The target is a metallopeptidase family protein from Bacillota: MGNLNEKYTIDDVHDMLEEIADTIPDVLFEDLQGGIVLIESAKMHPKSINNNLYINGEYVRNNMYNLIRIYYGSIIKTKGHLPRQQFKDKLEEVLIHEFRHHIEFKCNDFSLIKEDKEYIKKYLERYGK

The starting binder is a nanobody, numbered sequentially along its chain: QVQLVESGGGLVQAGGTLKLSCAASGSISSLDLMAWYRQAPGKQRELVASITSGGITNYADSVKGRFTISKDNAENTLYLRMNSLKPEDTAVYYCKAELATRHVTTVYWGQGTQVTVSS

Co-folded model of the target and the binder:
Amino acid sequence: MGNLNEKYTIDDVHDMLEEIADTIPDVLFEDLQGGIVLIESAKMHPKSINNNLYINGEYVRNNMYNLIRIYYGSIIKTKGHLPRQQFKDKLEEVLIHEFRHHIEFKCNDFSLIKEDKEYIKKYLERYGK
Amino acid sequence: QVQLVESGGGLVQAGGTLKLSCAASGSISSLDLMAWYRQAPGKQRELVASITSGGITNYADSVKGRFTISKDNAENTLYLRMNSLKPEDTAVYYCKAELATRHVTTVYWGQGTQVTVSS
């Protein structure tokens, strides 16, 4: 049965990501057409020297779809040993980091009004960036 | 957790027919998308065909009119019928499934089945 020996299965991480995403205001998901995509495999950084630098997430922008990828394999290998709340906190850090790229893109859009830009700025300040 | 196992690959002469199967360990009726991808040696994995939960199909231009994707929810199985096979169809064929909820889509892959088309 796949990765049943892992402390957190991919289904556990799916549910944790939904819980985290529920805390993000819906307006910040605008223009994120692909949403959050959870991928079973790990991804190695191209500049990894001893197979020791994993990519946990990435923000992908193209003409048809903007989306956030989260690599279950990478996160499990680097954080899978942690107690549940600490693991969920690290998962949130990964997601919010990638979400920051999406939010920064929206803030640089000339169509955004001043009130929207201030709201996005205040939201980002809650996470210390 | 969904697991996908492909079968039905093999060696076939050009012009021949194969039917690939992808057996799922969970119910496929809840999956939002299932698809076949293929990867030839030295090339990137490419979409061959997809089918939505509502039955909407899409095909790569290179296989239109020759390949048919289908699914059987009762058997939890995805199929690819491949007719008029050509040597350029030679690849490892992978089954993909997507499970989407409110914000998150999880992607599942099978291990692949080899298809070899000889001239």
């Amino acid at each position: 049965m796949g990765n049943l020996n892992e402390k957190y299965t991919i289904d556990d991480v799916h549910d944790m990501l939904e819980e985290i995403a529920d805390t993000i205001p819906d307006v910040l998901f605008e223009d994120l057409q692909g949403g959050i995509v959870l991928i079973e495999s790990a991804k190695m950084h191209p500049k990894s020297i001893n197979n020791n630098l994993y990519i946990n997430g990435e923000y992908v922008r193209n003409n048809m779809y903007n989306l956030i990828r989260i690599y279950y394999g990478s996160i499990i290998k680097t954080k899978g040993h942690l107690p549940r709340q600490q693991f969920k906190d690290k998962l949130e850090e990964v997601l919010i980091h990638e979400f920051r790229h999406h939010i920064e893109f929206k803030c640089n859009d000339f169509s955004l009004i001043k009130e929207d830009k201030e709201y996005i700025k205040k939201y980002l300040e809650r996470y210390g960036k | 957790q969904v697991q996908l196992v492909e079968s039905g690959g093999g060696l076939v002469q050009a012009g021949g027919t194969l039917k690939l199967s992808c057996a799922a360990s969970g119910s496929i009726s809840s999956l939002d998308l299932m698809a076949w991808y293929r990867q030839a040696p030295g090339k990137q994995r490419e979409l061959v065909a997809s089918i939505t939960s509502g039955g909407i199909t899409n095909y790569a231009d290179s296989v239109k009119g020759r390949f048919t994707i289908s699914k059987d929810n009762a058997e939890n199985t995805l199929y690819l019928r491949m007719n008029s096979l050509k040597p350029e169809d030679t690849a490892v064929y992978y089954c993909k499934a997507e499970l989407a909820t409110r914000h998150v889509t999880t992607v599942y892959w099978g291990q692949g089945t080899q298809v070899t088309v000889s001239s």

Every structure and every effect on binding here is a computational judgment of a predicted interface, not a measurement.

Problem: In the binder's CDR3 loop, Thr105 makes backbone-to-backbone hydrogen bonds with target strand residues Ile36 and Leu38. What does p.Thr105Pro do?

Solution: It is predicted to weaken binding greatly, so the starting design remains the parent. No reliable bound structure emerges. Proline lacks an amide hydrogen and restricts the backbone, which probably disrupts the strand pairing.

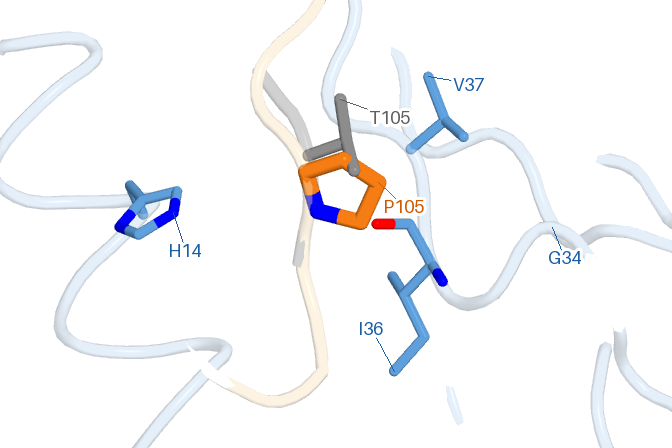
Binder mutation p.Thr105Pro, with the old side chain gray, the new one orange, and target His14, Gly34, Ile36 and Val37 blue. Only one of the repeated predictions is pictured each time, with dashes for its possible hydrogen bonds; a bond that most other predictions lack is treated as absent in the text.

Problem: Binder Thr101 hydrogen-bonds to and rests against target His14 and Glu18, Val107 pairs with target Leu38's backbone, and Tyr108 hydrogen-bonds to target Asp11. How do p.Thr101Asn, p.Val107Ile and p.Tyr108Asp fare together?

Solution: Predicted binding weakens sharply, and the parent stays. The candidate cannot be placed with confidence. Asp108 may repel target Asp11, though no single mutation can be blamed.

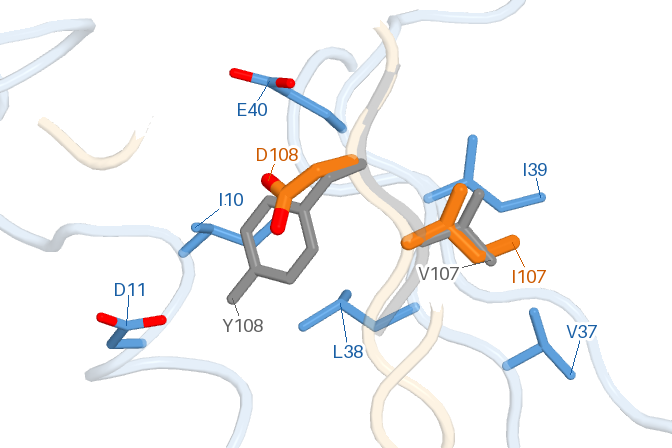
Mutations p.Val107Ile and p.Tyr108Asp, overlaid on the parent's pose, with target Ile10, Asp11 and Val37 through Glu40.

Problem: Binder Thr106 sits against target Ile10 and hydrogen-bonds to His14 on the same helix. What follows from p.Thr106Val?

Solution: This candidate is predicted to bind far more weakly and is dropped. Its position on the target is uncertain. Valine nearly matches threonine in shape but has no hydroxyl, suggesting that the bond to His14 matters.

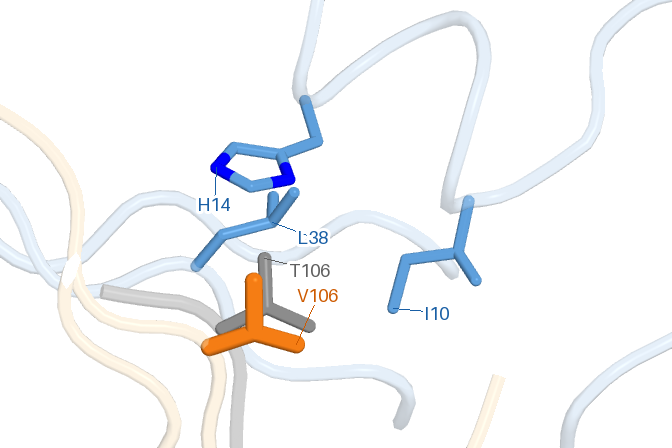
Mutation p.Thr106Val beside target Ile10, His14 and Leu38.

Problem: Binder Leu99, in CDR3, only grazes target His14. What is the effect of p.Leu99Ile?

Solution: Predicted binding is essentially unchanged, and the parent is kept. Isoleucine brushes His14 just as lightly, so rearranging this hydrophobic side chain probably alters little.

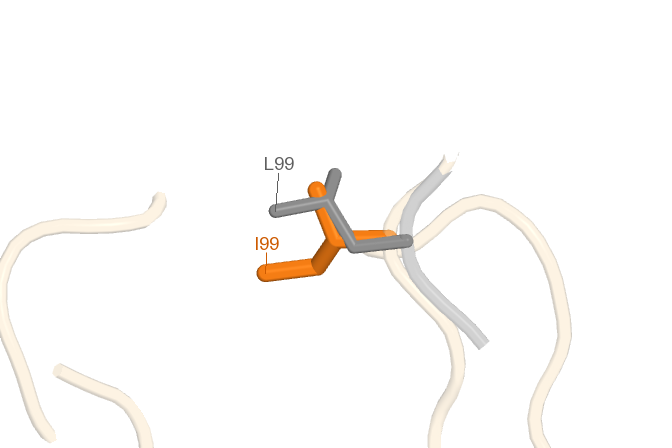
Mutation p.Leu99Ile, with no target residue near enough to draw.

Problem: Binder His103 lies against target Glu18, Ala21, Asp22 and Phe29, hydrogen-bonding to Glu18 and the backbone of Ile36. Binder Thr105 pairs with the target strand, and Tyr108 bonds to target Asp11. What comes of p.His103Ala, p.Thr105Asp and p.Tyr108Trp?

Solution: The combination is predicted to weaken binding severely and is discarded. No dependable complex appears. Alanine may leave the space beside Phe29 unfilled, but the other mutations could also contribute.

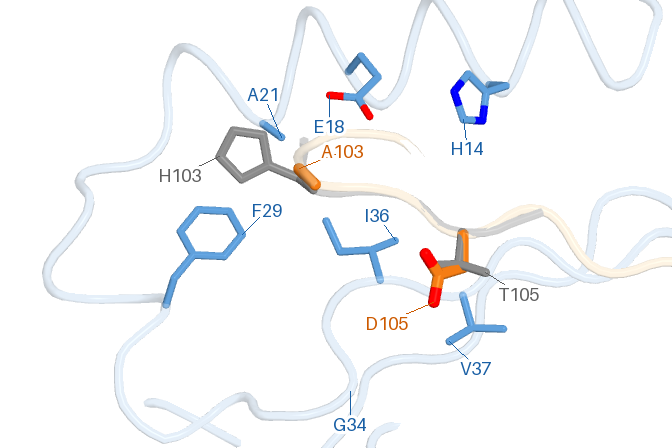
Mutations p.His103Ala and p.Thr105Asp among target residues including His14, Glu18, Ala21, Phe29 and Ile36.

Problem: Binder Val107 shares backbone hydrogen bonding with target Leu38. What happens with p.Val107Pro?

Solution: It is predicted to strengthen binding, and this candidate becomes the parent. Pro107 gives up that bonding and only skims target Val37, Leu38 and Ile39, while binder Leu99 settles against target His14. These contacts do not readily explain the gain; proline may stiffen the loop in a suitable shape.

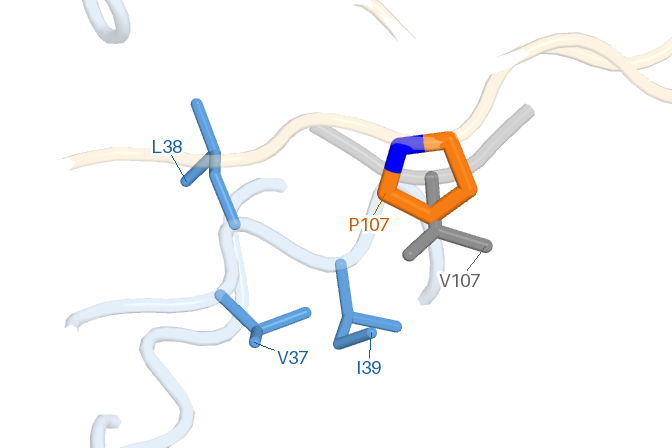
Mutation p.Val107Pro alongside target Val37, Leu38 and Ile39.

Problem: Binder Arg102 forms salt bridges with target Asp22 and Asp26, His103 reaches target Glu18 and Phe29, and Val104 nestles among target His14, Leu17, Glu18 and Ile36. Each also bonds to Glu18 through its backbone. What do p.Arg102Leu, p.His103Phe and p.Val104Glu do?

Solution: Much weaker binding is predicted, so the parent stands. No trustworthy arrangement is found. Removing a positive charge and pushing a negative one into a partly hydrophobic site beside Glu18 are plausible causes, inseparable here.

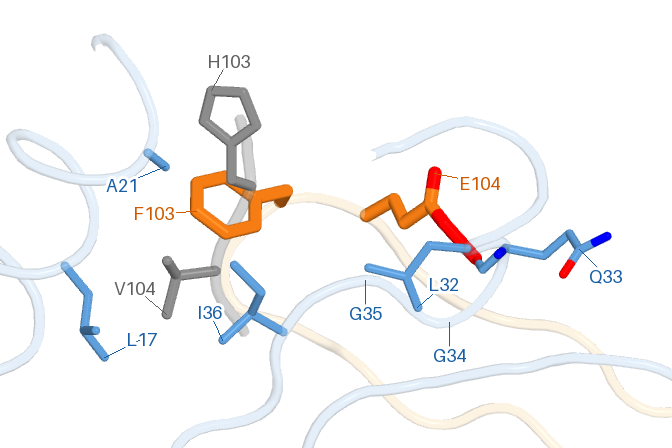
Mutations p.His103Phe and p.Val104Glu with target Leu17, Ala21 and Leu32 through Ile36.

Problem: Binder Leu99 leans on target His14, His103 bonds to target Glu18 amid Ala21, Asp22 and Phe29, and Tyr108 bonds to target Asp11. How does a candidate with p.Leu99Val, p.His103Leu and p.Tyr108Arg compare?

Solution: Predicted binding holds about level, and the mutations are not adopted. Val99 still meets His14. Leu103 keeps the backbone bonds and contact with Ala21 and Phe29, but loses the side-chain bond to Glu18. Arg108 touches target Ile10 and forms a salt bridge with Asp11, while binder Arg102 loses its bridge to target Asp26. Gains and losses may cancel.

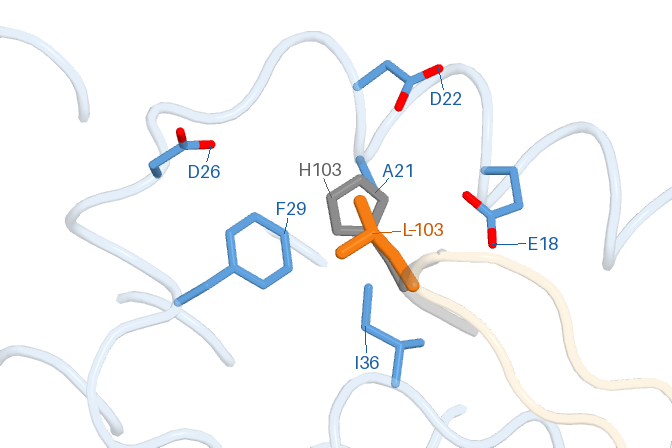
Mutation p.His103Leu with target Glu18, Ala21, Asp22, Asp26, Phe29 and Ile36.

Problem: Binder Val104 sits between the target's helix and strand, Thr106 contacts target Ile10 and His14, and Tyr108 bonds to target Asp11. What results from p.Val104Tyr, p.Thr106Arg and p.Tyr108Phe?

Solution: Together they are predicted to weaken binding greatly, leaving the parent in place. The binding geometry is unresolved. Tyr104 and Arg106 may be too bulky for their sites, and the threonine hydroxyl is gone again.

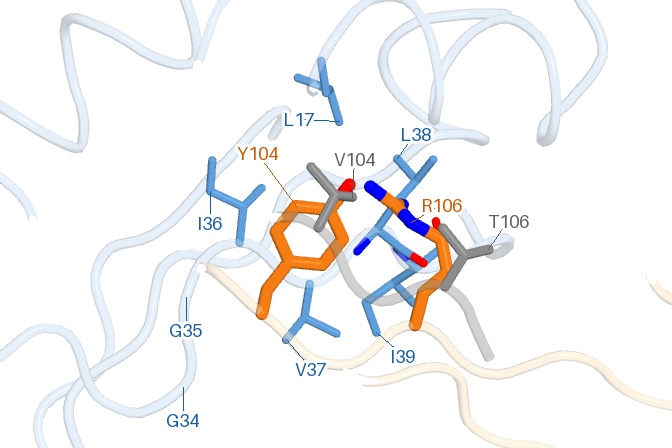
Mutations p.Val104Tyr and p.Thr106Arg, overlaid on the parent's pose, with target Leu17 and Gly34 through Ile39.

Problem: Binder Thr106 touches target Ile10 and hydrogen-bonds to target His14. What about p.Thr106Ile alone?

Solution: Predicted binding falls steeply, so threonine stays. Ile106 fits against target Ile10, His14 and Leu38 but lacks the hydrogen bond. Other contacts shift: binder Val104 gains a backbone bond to His14, while Arg102 loses its bridge to target Asp26. As with valine, hydrophobic contact seems a poor substitute for the hydroxyl.

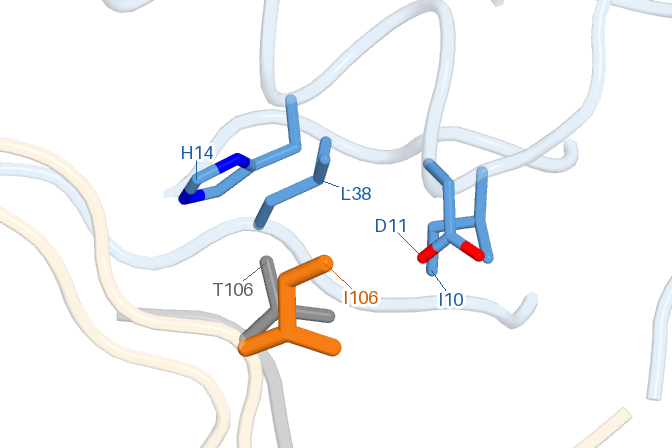
Mutation p.Thr106Ile beside target Ile10, Asp11, His14 and Leu38.

Problem: Binder Thr105 engages target Ile36 and Leu38 through its backbone. How does p.Thr105Asp do by itself?

Solution: It is predicted to weaken binding and is set aside. The backbone bonds persist, so the contacts leave the loss unexplained. Aspartate suits strands less well than threonine, and its charge may be unwelcome on this acidic target.

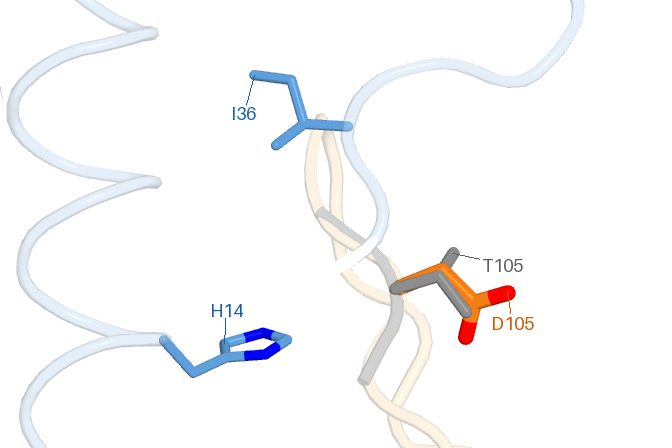
Mutation p.Thr105Asp near target His14 and Ile36.

Problem: Binder Ala100, in CDR3, makes no consistent contact with the target. What does p.Ala100Asp bring?

Solution: A large loss of binding is predicted, and the parent carries on. There is no convincing complex to inspect. The added charge might repel the acidic target helix or change the loop's shape.

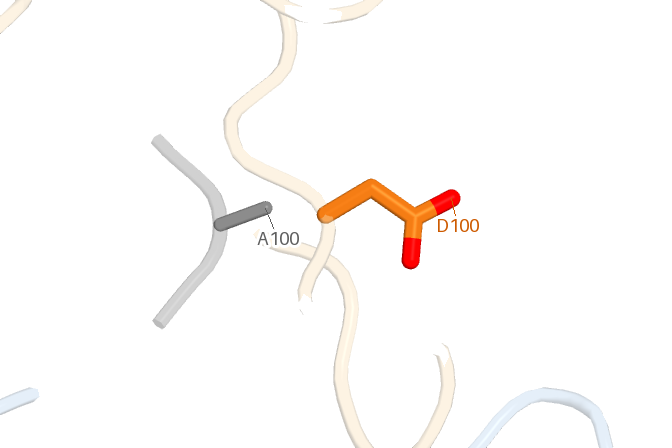
Mutation p.Ala100Asp, overlaid on the parent's pose, with no target residue close enough to show.

Problem: Binder Leu31, in CDR1, has no lasting target contact, Leu99 rests on target His14, and Val104 lies among target His14, Leu17, Glu18 and Ile36. Where do p.Leu31Phe, p.Leu99Arg and p.Val104Leu lead?

Solution: They are predicted to strengthen binding, and all three enter the parent. Arg99 keeps the His14 contact and adds salt bridges to target Asp11 and Asp15. Leu104 touches the same residues as valine, and Phe31 remains unengaged. Charge pairing, perhaps with a snugger fit at 104, could explain the gain, though neither is tested alone.

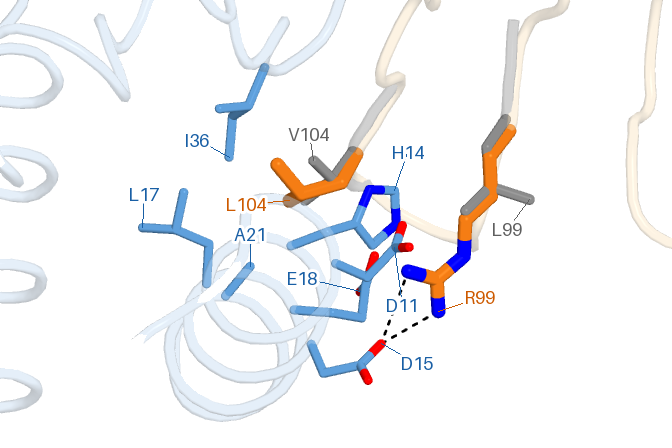
Mutations p.Val104Leu and p.Leu99Arg with target Asp11, His14, Asp15, Leu17, Glu18, Ala21 and Ile36.

Problem: Binder Ser29 and Ser30, in CDR1, lack persistent target contacts, while Tyr108 hydrogen-bonds to target Asp11. What is the effect of p.Ser29Arg, p.Ser30Arg and p.Tyr108Phe?

Solution: Predicted binding strengthens, making this candidate the parent. Arg30 forms a salt bridge with Asp11, Phe108 trades the hydrogen bond for contact with target Ile10, and Arg29 finds no regular partner. The mutations may cooperate, with arginine serving the acid while the ring covers hydrophobic surface.

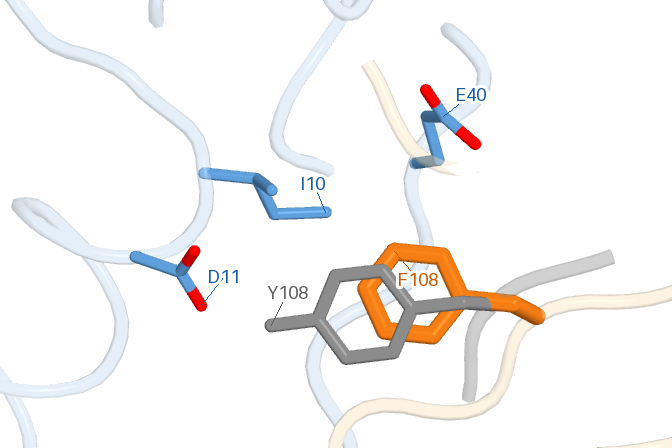
Mutation p.Tyr108Phe near target Ile10, Asp11 and Glu40.

Problem: Binder Thr101 hydrogen-bonds to target His14 and Glu18, Pro107 now rests on target Val37, and Phe108 covers target Ile10. How do p.Thr101Val, p.Pro107Tyr and p.Phe108Val perform?

Solution: Binding is predicted to weaken drastically, and the parent is retained. No clear docking emerges. Losing the hydroxyl, the proline's rigidity or the aromatic cover could each contribute.

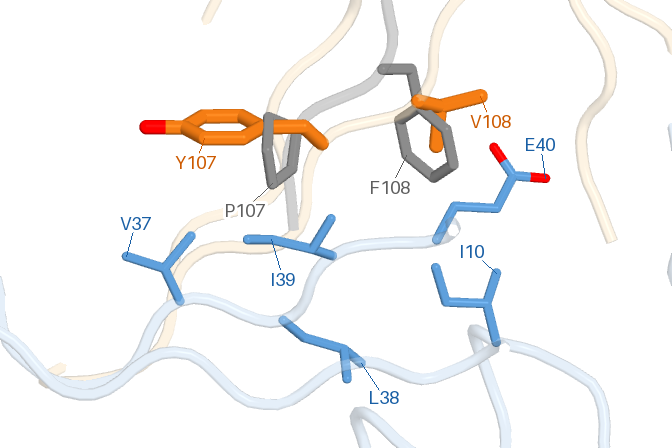
Mutations p.Pro107Tyr and p.Phe108Val with target Ile10 and Val37 through Glu40.

The best design overall carries p.Ser29Arg, p.Ser30Arg, p.Leu31Phe, p.Leu99Arg, p.Val104Leu, p.Val107Pro and p.Tyr108Phe. Its interface is confidently modelled, and it is predicted to bind far more strongly than the starting nanobody.

Its sequence is: QVQLVESGGGLVQAGGTLKLSCAASGSIRRFDLMAWYRQAPGKQRELVASITSGGITNYADSVKGRFTISKDNAENTLYLRMNSLKPEDTAVYYCKAERATRHLTTPFWGQGTQVTVSS

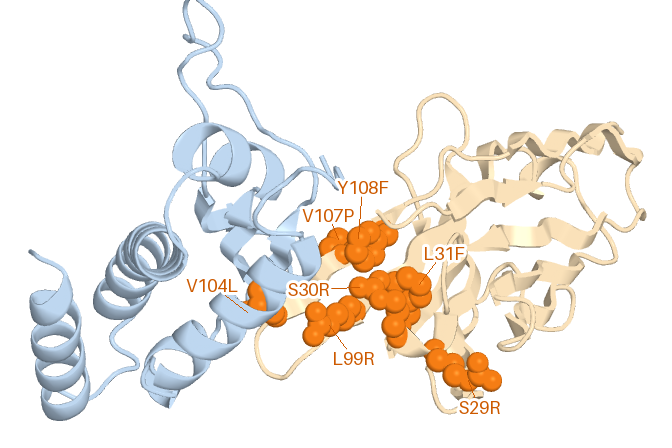
The whole final complex, with the target pale blue, the binder pale orange and side chains that differ from the start as orange spheres.

For this target, the predictions favor a CDR3 that pairs its backbone at 103 and 105 with target Ile36 and Leu38 while lying along the acidic helix. They favor positive charge around that core: binder Arg30 facing target Asp11, Arg99 facing target Asp11 and Asp15, and Arg102 facing target Asp26.

Within the binder's loop, single mutations support threonine at 105, a small hydroxyl-bearing side chain at 106 for target His14, and proline at 107. Combined mutations point more tentatively to a hydrogen-bonding threonine at 101, histidine or leucine at 103 against target Ala21 and Phe29, a medium aliphatic residue at 104 between target Leu17 and Ile36, and phenylalanine at 108 over target Ile10.

The predictions disfavor proline at binder position 105, purely hydrophobic replacements at 106 and, probably, very bulky residues at 104 or 106. They also argue against new acidic side chains in CDR3, since every candidate that adds one is predicted to bind more weakly.